Tuning a nanobody against a Burkholderia lipoprotein

The starting design is a nanobody (VHH) that sits across strands and loops of a Burkholderia lipoprotein, held mainly by its CDR3 loop. Every structure and binding effect described here is a computational prediction rather than a measurement.

The target sequence, possibly one domain of the protein: MRIPVFCLMLFVSMSARAGSACDGLLGDYAPAAGKPATLRVEKVGGKIVLRGRDAGQWSAETAPTQEAELETDGPDKAPPGACVLEVPGGELIKMPIGSPYQVTSITGNSFTTKHSTTGVLLRRVQGFQVDGIELYRVARRGDSPSAAAR

The starting nanobody: QVQLQESGGGLEQAGDSLRLSCAASGLTGRYVAIGWFRQAPGKEREFVAYIIISTGSAYYTNSVKGRFTISRDNAKNTVYLQMNSLKPEDTAVYYCARFNLNPFSREEEIPYYWGQGTQVTVSS

Predicted complex (target, then binder):
């Protein structure tokens, strides 16, 4: 079967691009189910960046990110498809739904194991508490910038 | 594999200084931390200080701030607890522990890996 070079290049580019596991974080997110998106993860110039939403508008300014190196074996081995994106104030984490993660009190020698329900966690790793919130992907509803202006 | 060995404990007088050492292996990883915990007779083990190995960021319980300093020597894979202005209330067995703040850690306790302990006794 012969596929046009342009179509084959598109399929090969999609399947031959060994994109970062953090490409799975691209999209819009809300801090709670059913709420409007407040965080946008997008690629600009080949780099993943963040935008916040303020007063109903996406910020013109972006925040930088850096993909963290993951453990490939041993007790800290990341699950398949996982990624950690360093962001201002913490980490944005992609993990399989159902993956365990911990909310930890270092000074209290205690932890609570949670299981991811969304596969996307925004967490803070500083001081005496390691905690986070799960983010909810907001599906694009076909809204364009002109449609959103109504 | 994680291995931890404390040293440097002893008998001191109030106001003296003492340095504890924790020789450690298995310190690779962005979120690996070494902490010092202590247990006085009849009391539960309590947090004293910890350091994130990759950044050098250090954190202290309030009762030791300004007196104790945690540090790392990367060349020796050793973490130190410098204890100045010792008080009788600092008398305890001191343990170093390695714990992991990696989001994918499967450790069932925090800290999971512990040293054997070193006795510090401070007389008035």

Numbering runs sequentially along each chain, not by an antibody scheme, and all mutations are in the binder.

In CDR3, F104 nestles among the target's nonpolar A78, P79, A82, V84, I93 and M95, while P103 lies against target I93 and R123. In CDR1, R30 forms a salt bridge with target E86, and Y31 a hydrogen bond with target E91. Binder F47 and Y50 cover target I106 and F128. This design is the running best until a variant outranks it, and each variant is built on and compared with the running best.

Q: What does R30Y/F104Y/E108W do?

A: It is predicted to diminish binding. The variant has no reliable pose, so its new contacts are unknown. It loses the charge that paired with target E86 and adds a hydroxyl to a ring in nonpolar surroundings, and either could be costly.

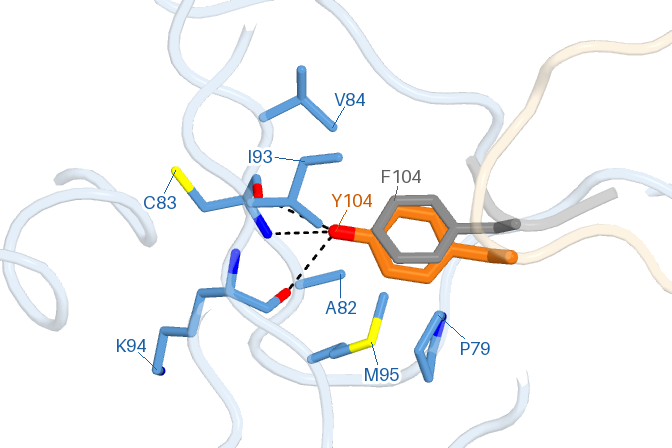
F104Y near target P79, V84, I93 and M95, with the old side chain gray, the new one orange and target residues blue. These views use one predicted model apiece and draw its polar contacts as dashes; the text counts only contacts that most of the models share.

Q: How does R30E/N100F/F104L fare?

A: It ranks lower, and its placement is uncertain. Glutamate may be repelled by target E86, phenylalanine cannot keep N100's hydrogen bond to target D76, and leucine offers the nonpolar pocket less surface.

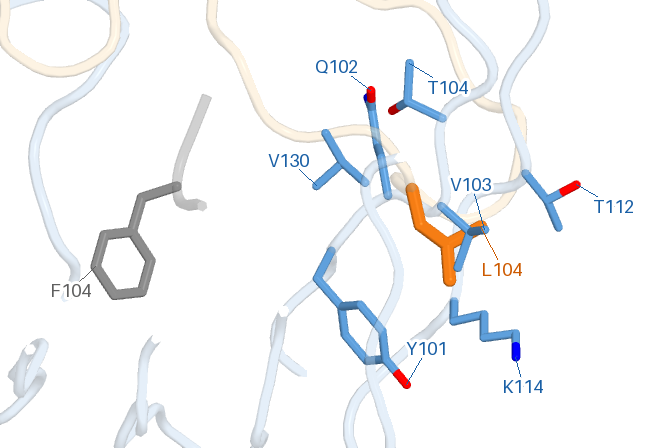
F104L, with the variant laid onto the earlier pose and target Y101, Q102, V103 and T104 drawn.

Q: What about N100E/P103A?

A: Predicted affinity falls, with no dependable pose. Plausibly, an acid is unwelcome beside target D76, while alanine gives up proline's rigidity and some of its fit against target I93 and R123.

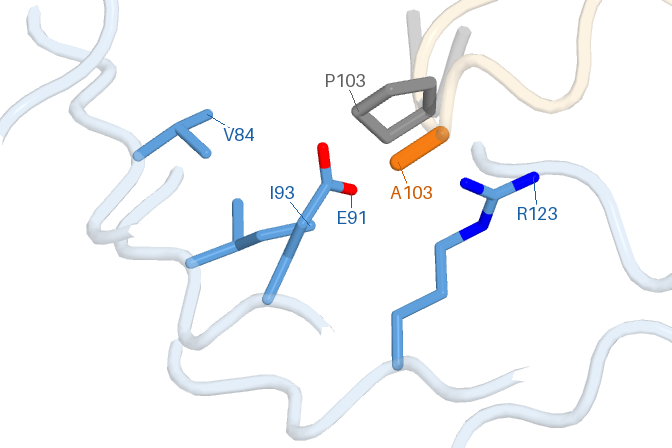
P103A beside target V84, E91, I93 and R123.

Q: Where does Y31R/Y59D rank?

A: About level, so it is not kept. R31 replaces a hydrogen bond to target E91 with salt bridges to target E86 and E91, and binder R30 gains contacts with target L70 and E71. D59 loses the tyrosine's faint contact with target G127. The effects may cancel, but they are not separated here.

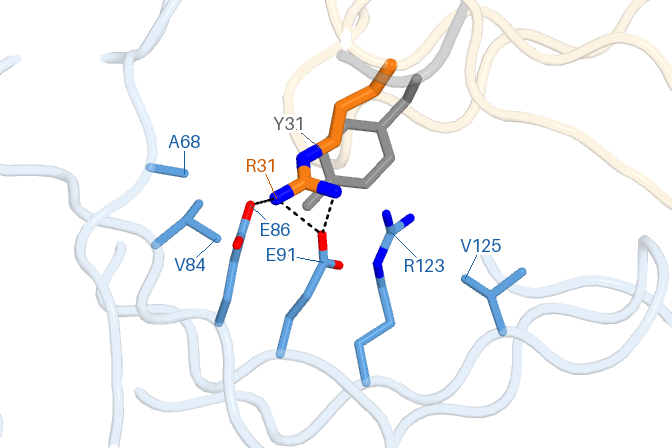
Y31R near target A68, E86 and E91.

Q: What follows from R30N/N102W/F104W?

A: It is expected to reduce affinity, and no clear binding mode emerges. Asparagine cannot form the salt bridge to target E86, and the tryptophans may be too bulky beside target D76 and in the pocket.

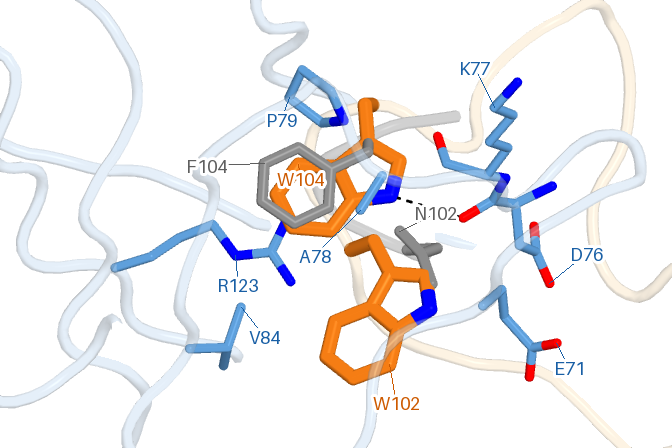
F104W and N102W with target D76, K77, A78 and P79.

Q: And Y59F/F104E?

A: This variant ranks lower and cannot be placed reliably. Y59 only grazed target G127, so the likelier cause is F104E, since burying a charge among nonpolar residues is expensive.

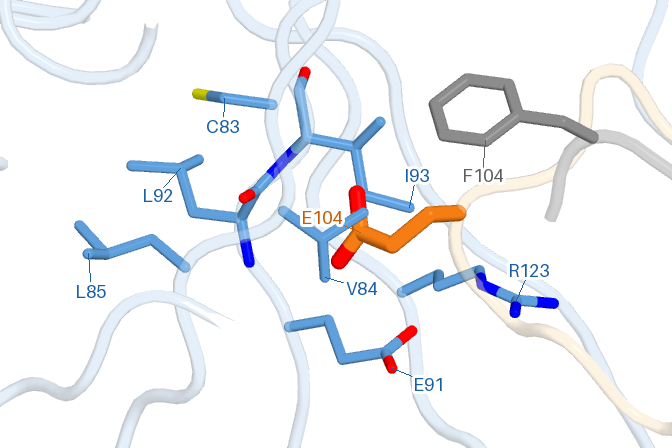
F104E, with the variant laid onto the earlier pose, near target V84, E91, I93 and R123.

Q: What is the effect of F99E/P103M/P111Y?

A: Predicted affinity drops, and the new contacts are unresolved. F99 lay against target I106, a poor partner for glutamate, and removing both prolines may loosen CDR3.

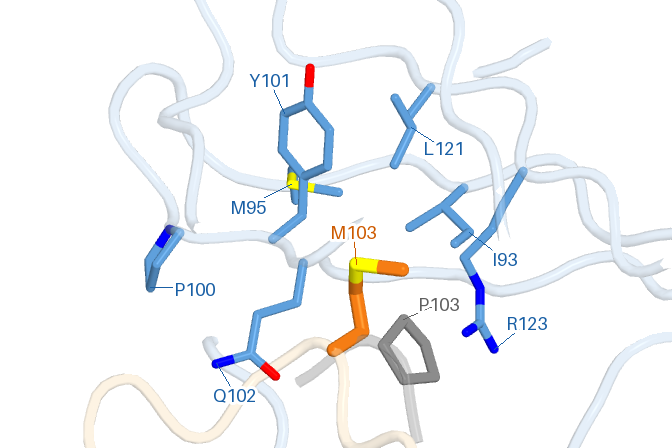
P103M among target I93, M95, Q102 and R123.

Q: How does L101W/F104I compare?

A: It is predicted to diminish binding, with the pose in doubt. L101 bonded to target R123 through its backbone, which a larger side chain need not help. Branched isoleucine may fill the pocket less well than a flat ring.

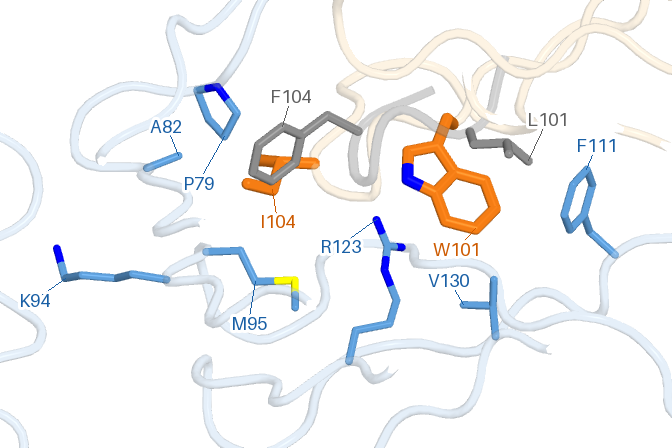
F104I and L101W with target P79, A82, M95 and R123.

Q: What happens with Y31Q/L101Q/N102Y?

A: It ranks lower. The original residues met target E91, R123 and D76, respectively. Without a trustworthy pose, the contacts cannot say which change matters.

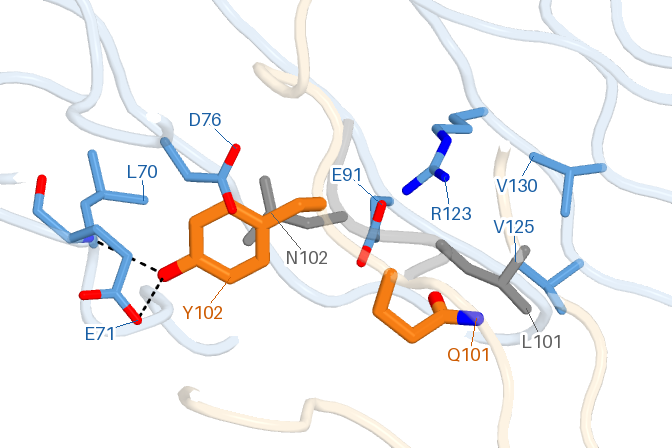
N102Y and L101Q near target D76, E91 and R123.

Q: What does R30D/Y59A/L101Y bring?

A: Predicted affinity falls, and the placement is unsettled. Aspartate puts a negative charge where arginine paired with target E86, a plausible penalty, though the other mutations may contribute.

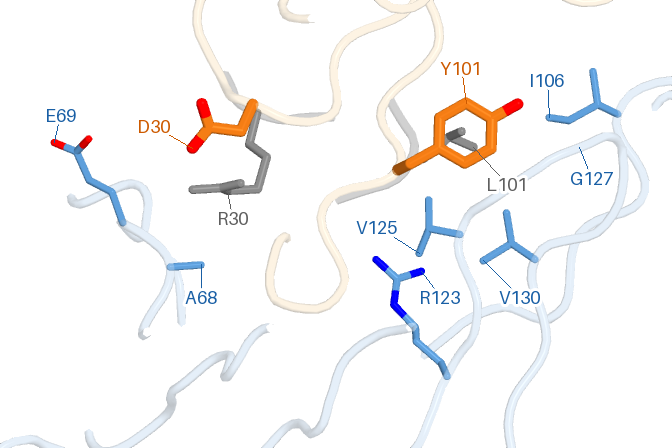
L101Y and R30D, with the variant laid onto the earlier pose and target A68, E69, R123 and V125 drawn.

Q: How does S54R/Y59Q/I110F fare?

A: It is predicted to boost binding and becomes the running best. Q59 hydrogen-bonds to the backbone of target G127, which tyrosine only brushed. F110 rests on target F111, whereas isoleucine merely skimmed target N109, and R54 just reaches target E69. Binder R30 also gains a backbone hydrogen bond to target E71. The new amide bond and aromatic contact could both help, but neither is isolated.

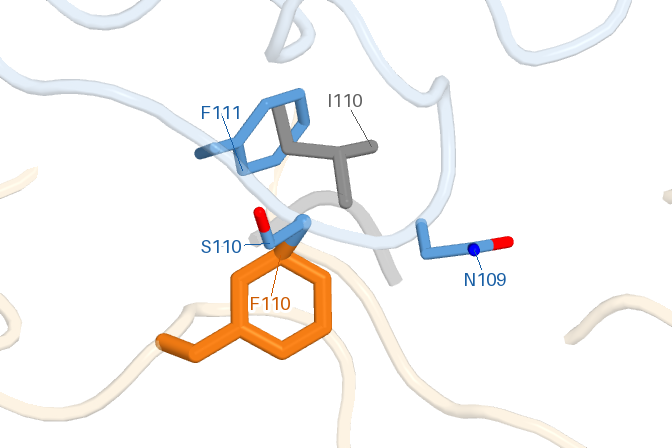
I110F, with the old binder laid onto the new pose, beside target N109, S110 and F111.

Q: On this background, what does Q59L/E107L do?

A: It is expected to reduce affinity, and its pose is unreliable. Leucine's side chain cannot hydrogen-bond to target G127. E107 sat near the like-charged target D76, but any relief from removing it appears insufficient.

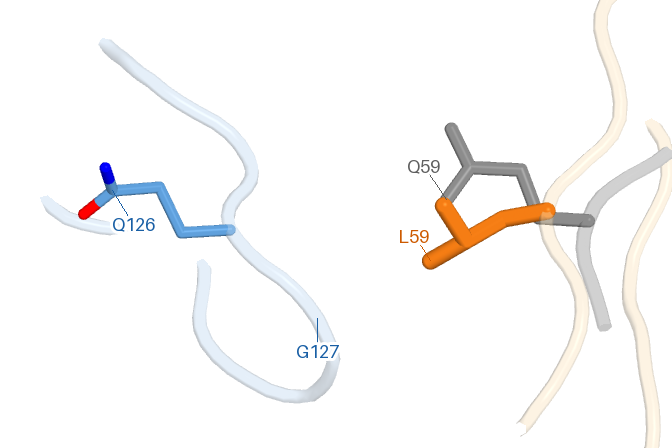
Q59L beside target Q126 and G127.

Q: Where does N100Y/P103Q land?

A: It ranks lower, without a well-defined pose. Tyrosine may be too large to keep the hydrogen bond to target D76, and flexible, polar glutamine seems a poor substitute for proline against target I93.

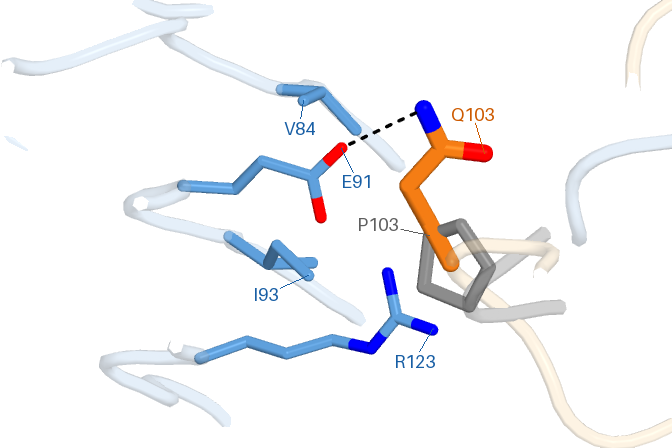
P103Q near target V84, E91, I93 and R123.

Q: What about I52F/S57N/P111K?

A: Predicted affinity is essentially unchanged, and the running best stays. Positions 52 and 57 have no stable target contact before or after, and binder K111 only grazes target F111. Elsewhere, binder E107 trades a hydrogen bond to target Q102 for one to target T113, and some added packing brings no clear benefit.

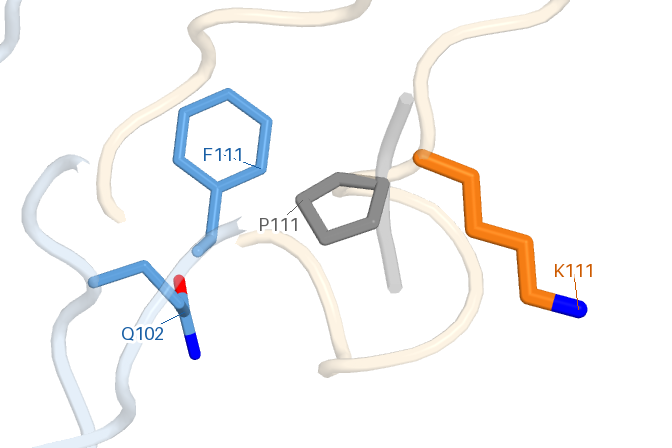
P111K with target Q102 and F111.

Q: What comes of R30S/F104I?

A: It is predicted to diminish binding, and its contacts cannot be established. In the running best, R30 lies along target E69 and E71 and forms a salt bridge with the former. Serine lacks that reach and charge, and the pocket again loses its phenyl ring.

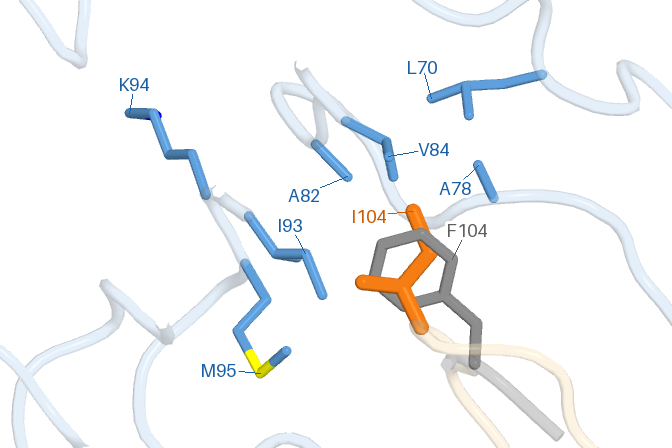
F104I among target L70, A78, A82, V84, I93 and M95.

Q: How does Y31R/E108I compare?

A: Predicted affinity rises, making this the running best. Y31 had only slight contact with target A68 and E69, whereas R31 forms salt bridges with target E86 and E91. I108 settles against target F111, where glutamate had no lasting partner. The pose shifts: binder S57 and Q59 gain hydrogen bonds to target E86 and the target V87 backbone, while binder F37 and F47 leave target F128. Y31R brought no net gain alongside Y59D, so its value may depend on the accompanying residues.

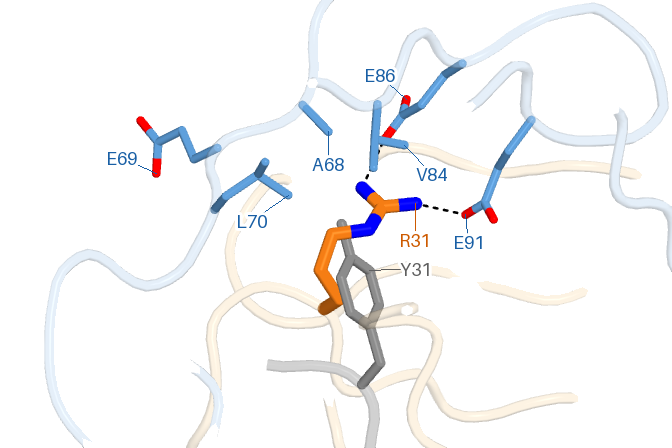
Y31R with target A68, E69, E86 and E91.

Q: What is the effect of F110I/P111K/Y112F?

A: It ranks far higher and becomes the running best. In the shifted pose, none of the replaced residues held a steady target contact. Now the restored I110 meets target V130, and F112 lies against target I106 and V130. Framework R45 and E46 gain contacts with target I106 and F128, respectively. Better coverage of this nonpolar patch is a likely explanation, although K111, which has no stable partner, might help by changing the loop's shape.

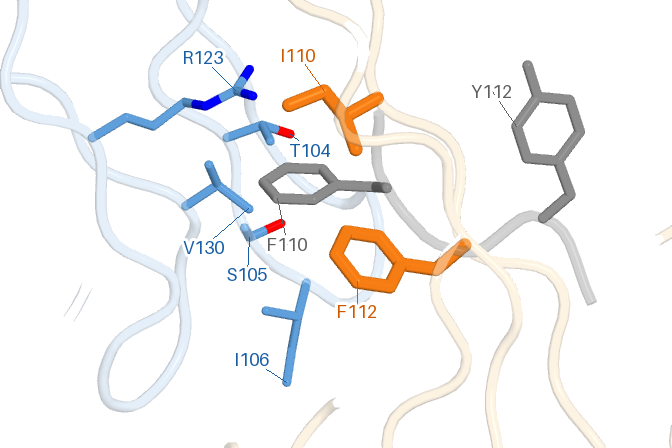
F110I and Y112F, with the old binder laid onto the new pose, near target T104, I106 and V130.

Q: What happens with G29Y/R106W?

A: Predicted affinity falls sharply, so the variant is dropped. R106 rested on target P75 and made a backbone hydrogen bond to target D76, but W106 loses the bond and scarcely reaches the proline. Y29 only skims target E71 and D76, and framework contacts rearrange. Adding bulk and removing a positive charge may both suit this acidic stretch poorly.

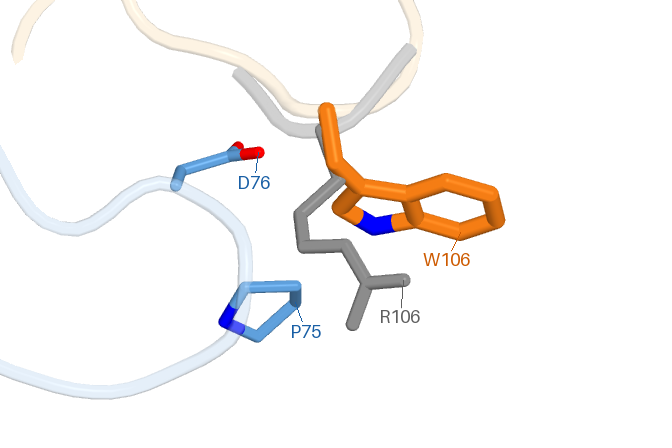
R106W beside target P75 and D76.

The overall best design carries Y31R/S54R/Y59Q/E108I/P111K/Y112F, with position 110 back at isoleucine. It ranks far higher than the start, and its interface is predicted with confidence.

Its sequence: QVQLQESGGGLEQAGDSLRLSCAASGLTGRRVAIGWFRQAPGKEREFVAYIIIRTGSAQYTNSVKGRFTISRDNAKNTVYLQMNSLKPEDTAVYYCARFNLNPFSREIEIKFYWGQGTQVTVSS

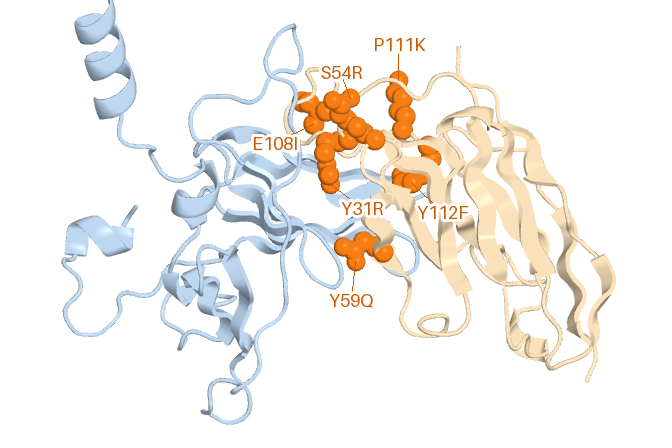
The final complex, with the target pale blue, the binder pale orange and side chains that differ from the start as orange spheres.

Against this target, the predictions favor arginines at binder positions 30 and 31, facing the acidic target E69, E71, E86 and E91, with binder R54 alongside. They favor hydrogen-bonding side chains nearby: S57 for target E86, and Q59 for the backbone of target V87, G89 and G90. In CDR3, they favor P103 against target V84 and I93, F104 in the pocket around target P79 and M95, and nonpolar residues further along, with I108 on target P100 and Q102, and I110 and F112 over the patch formed by target I106 and V130.

The predictions argue against acids at binder positions 30 and 100, replacing P103 or F104, and large aromatics at positions 100 to 102 or 106. Those mutations always came with others, so each warning reflects a pattern across variants rather than an isolated effect.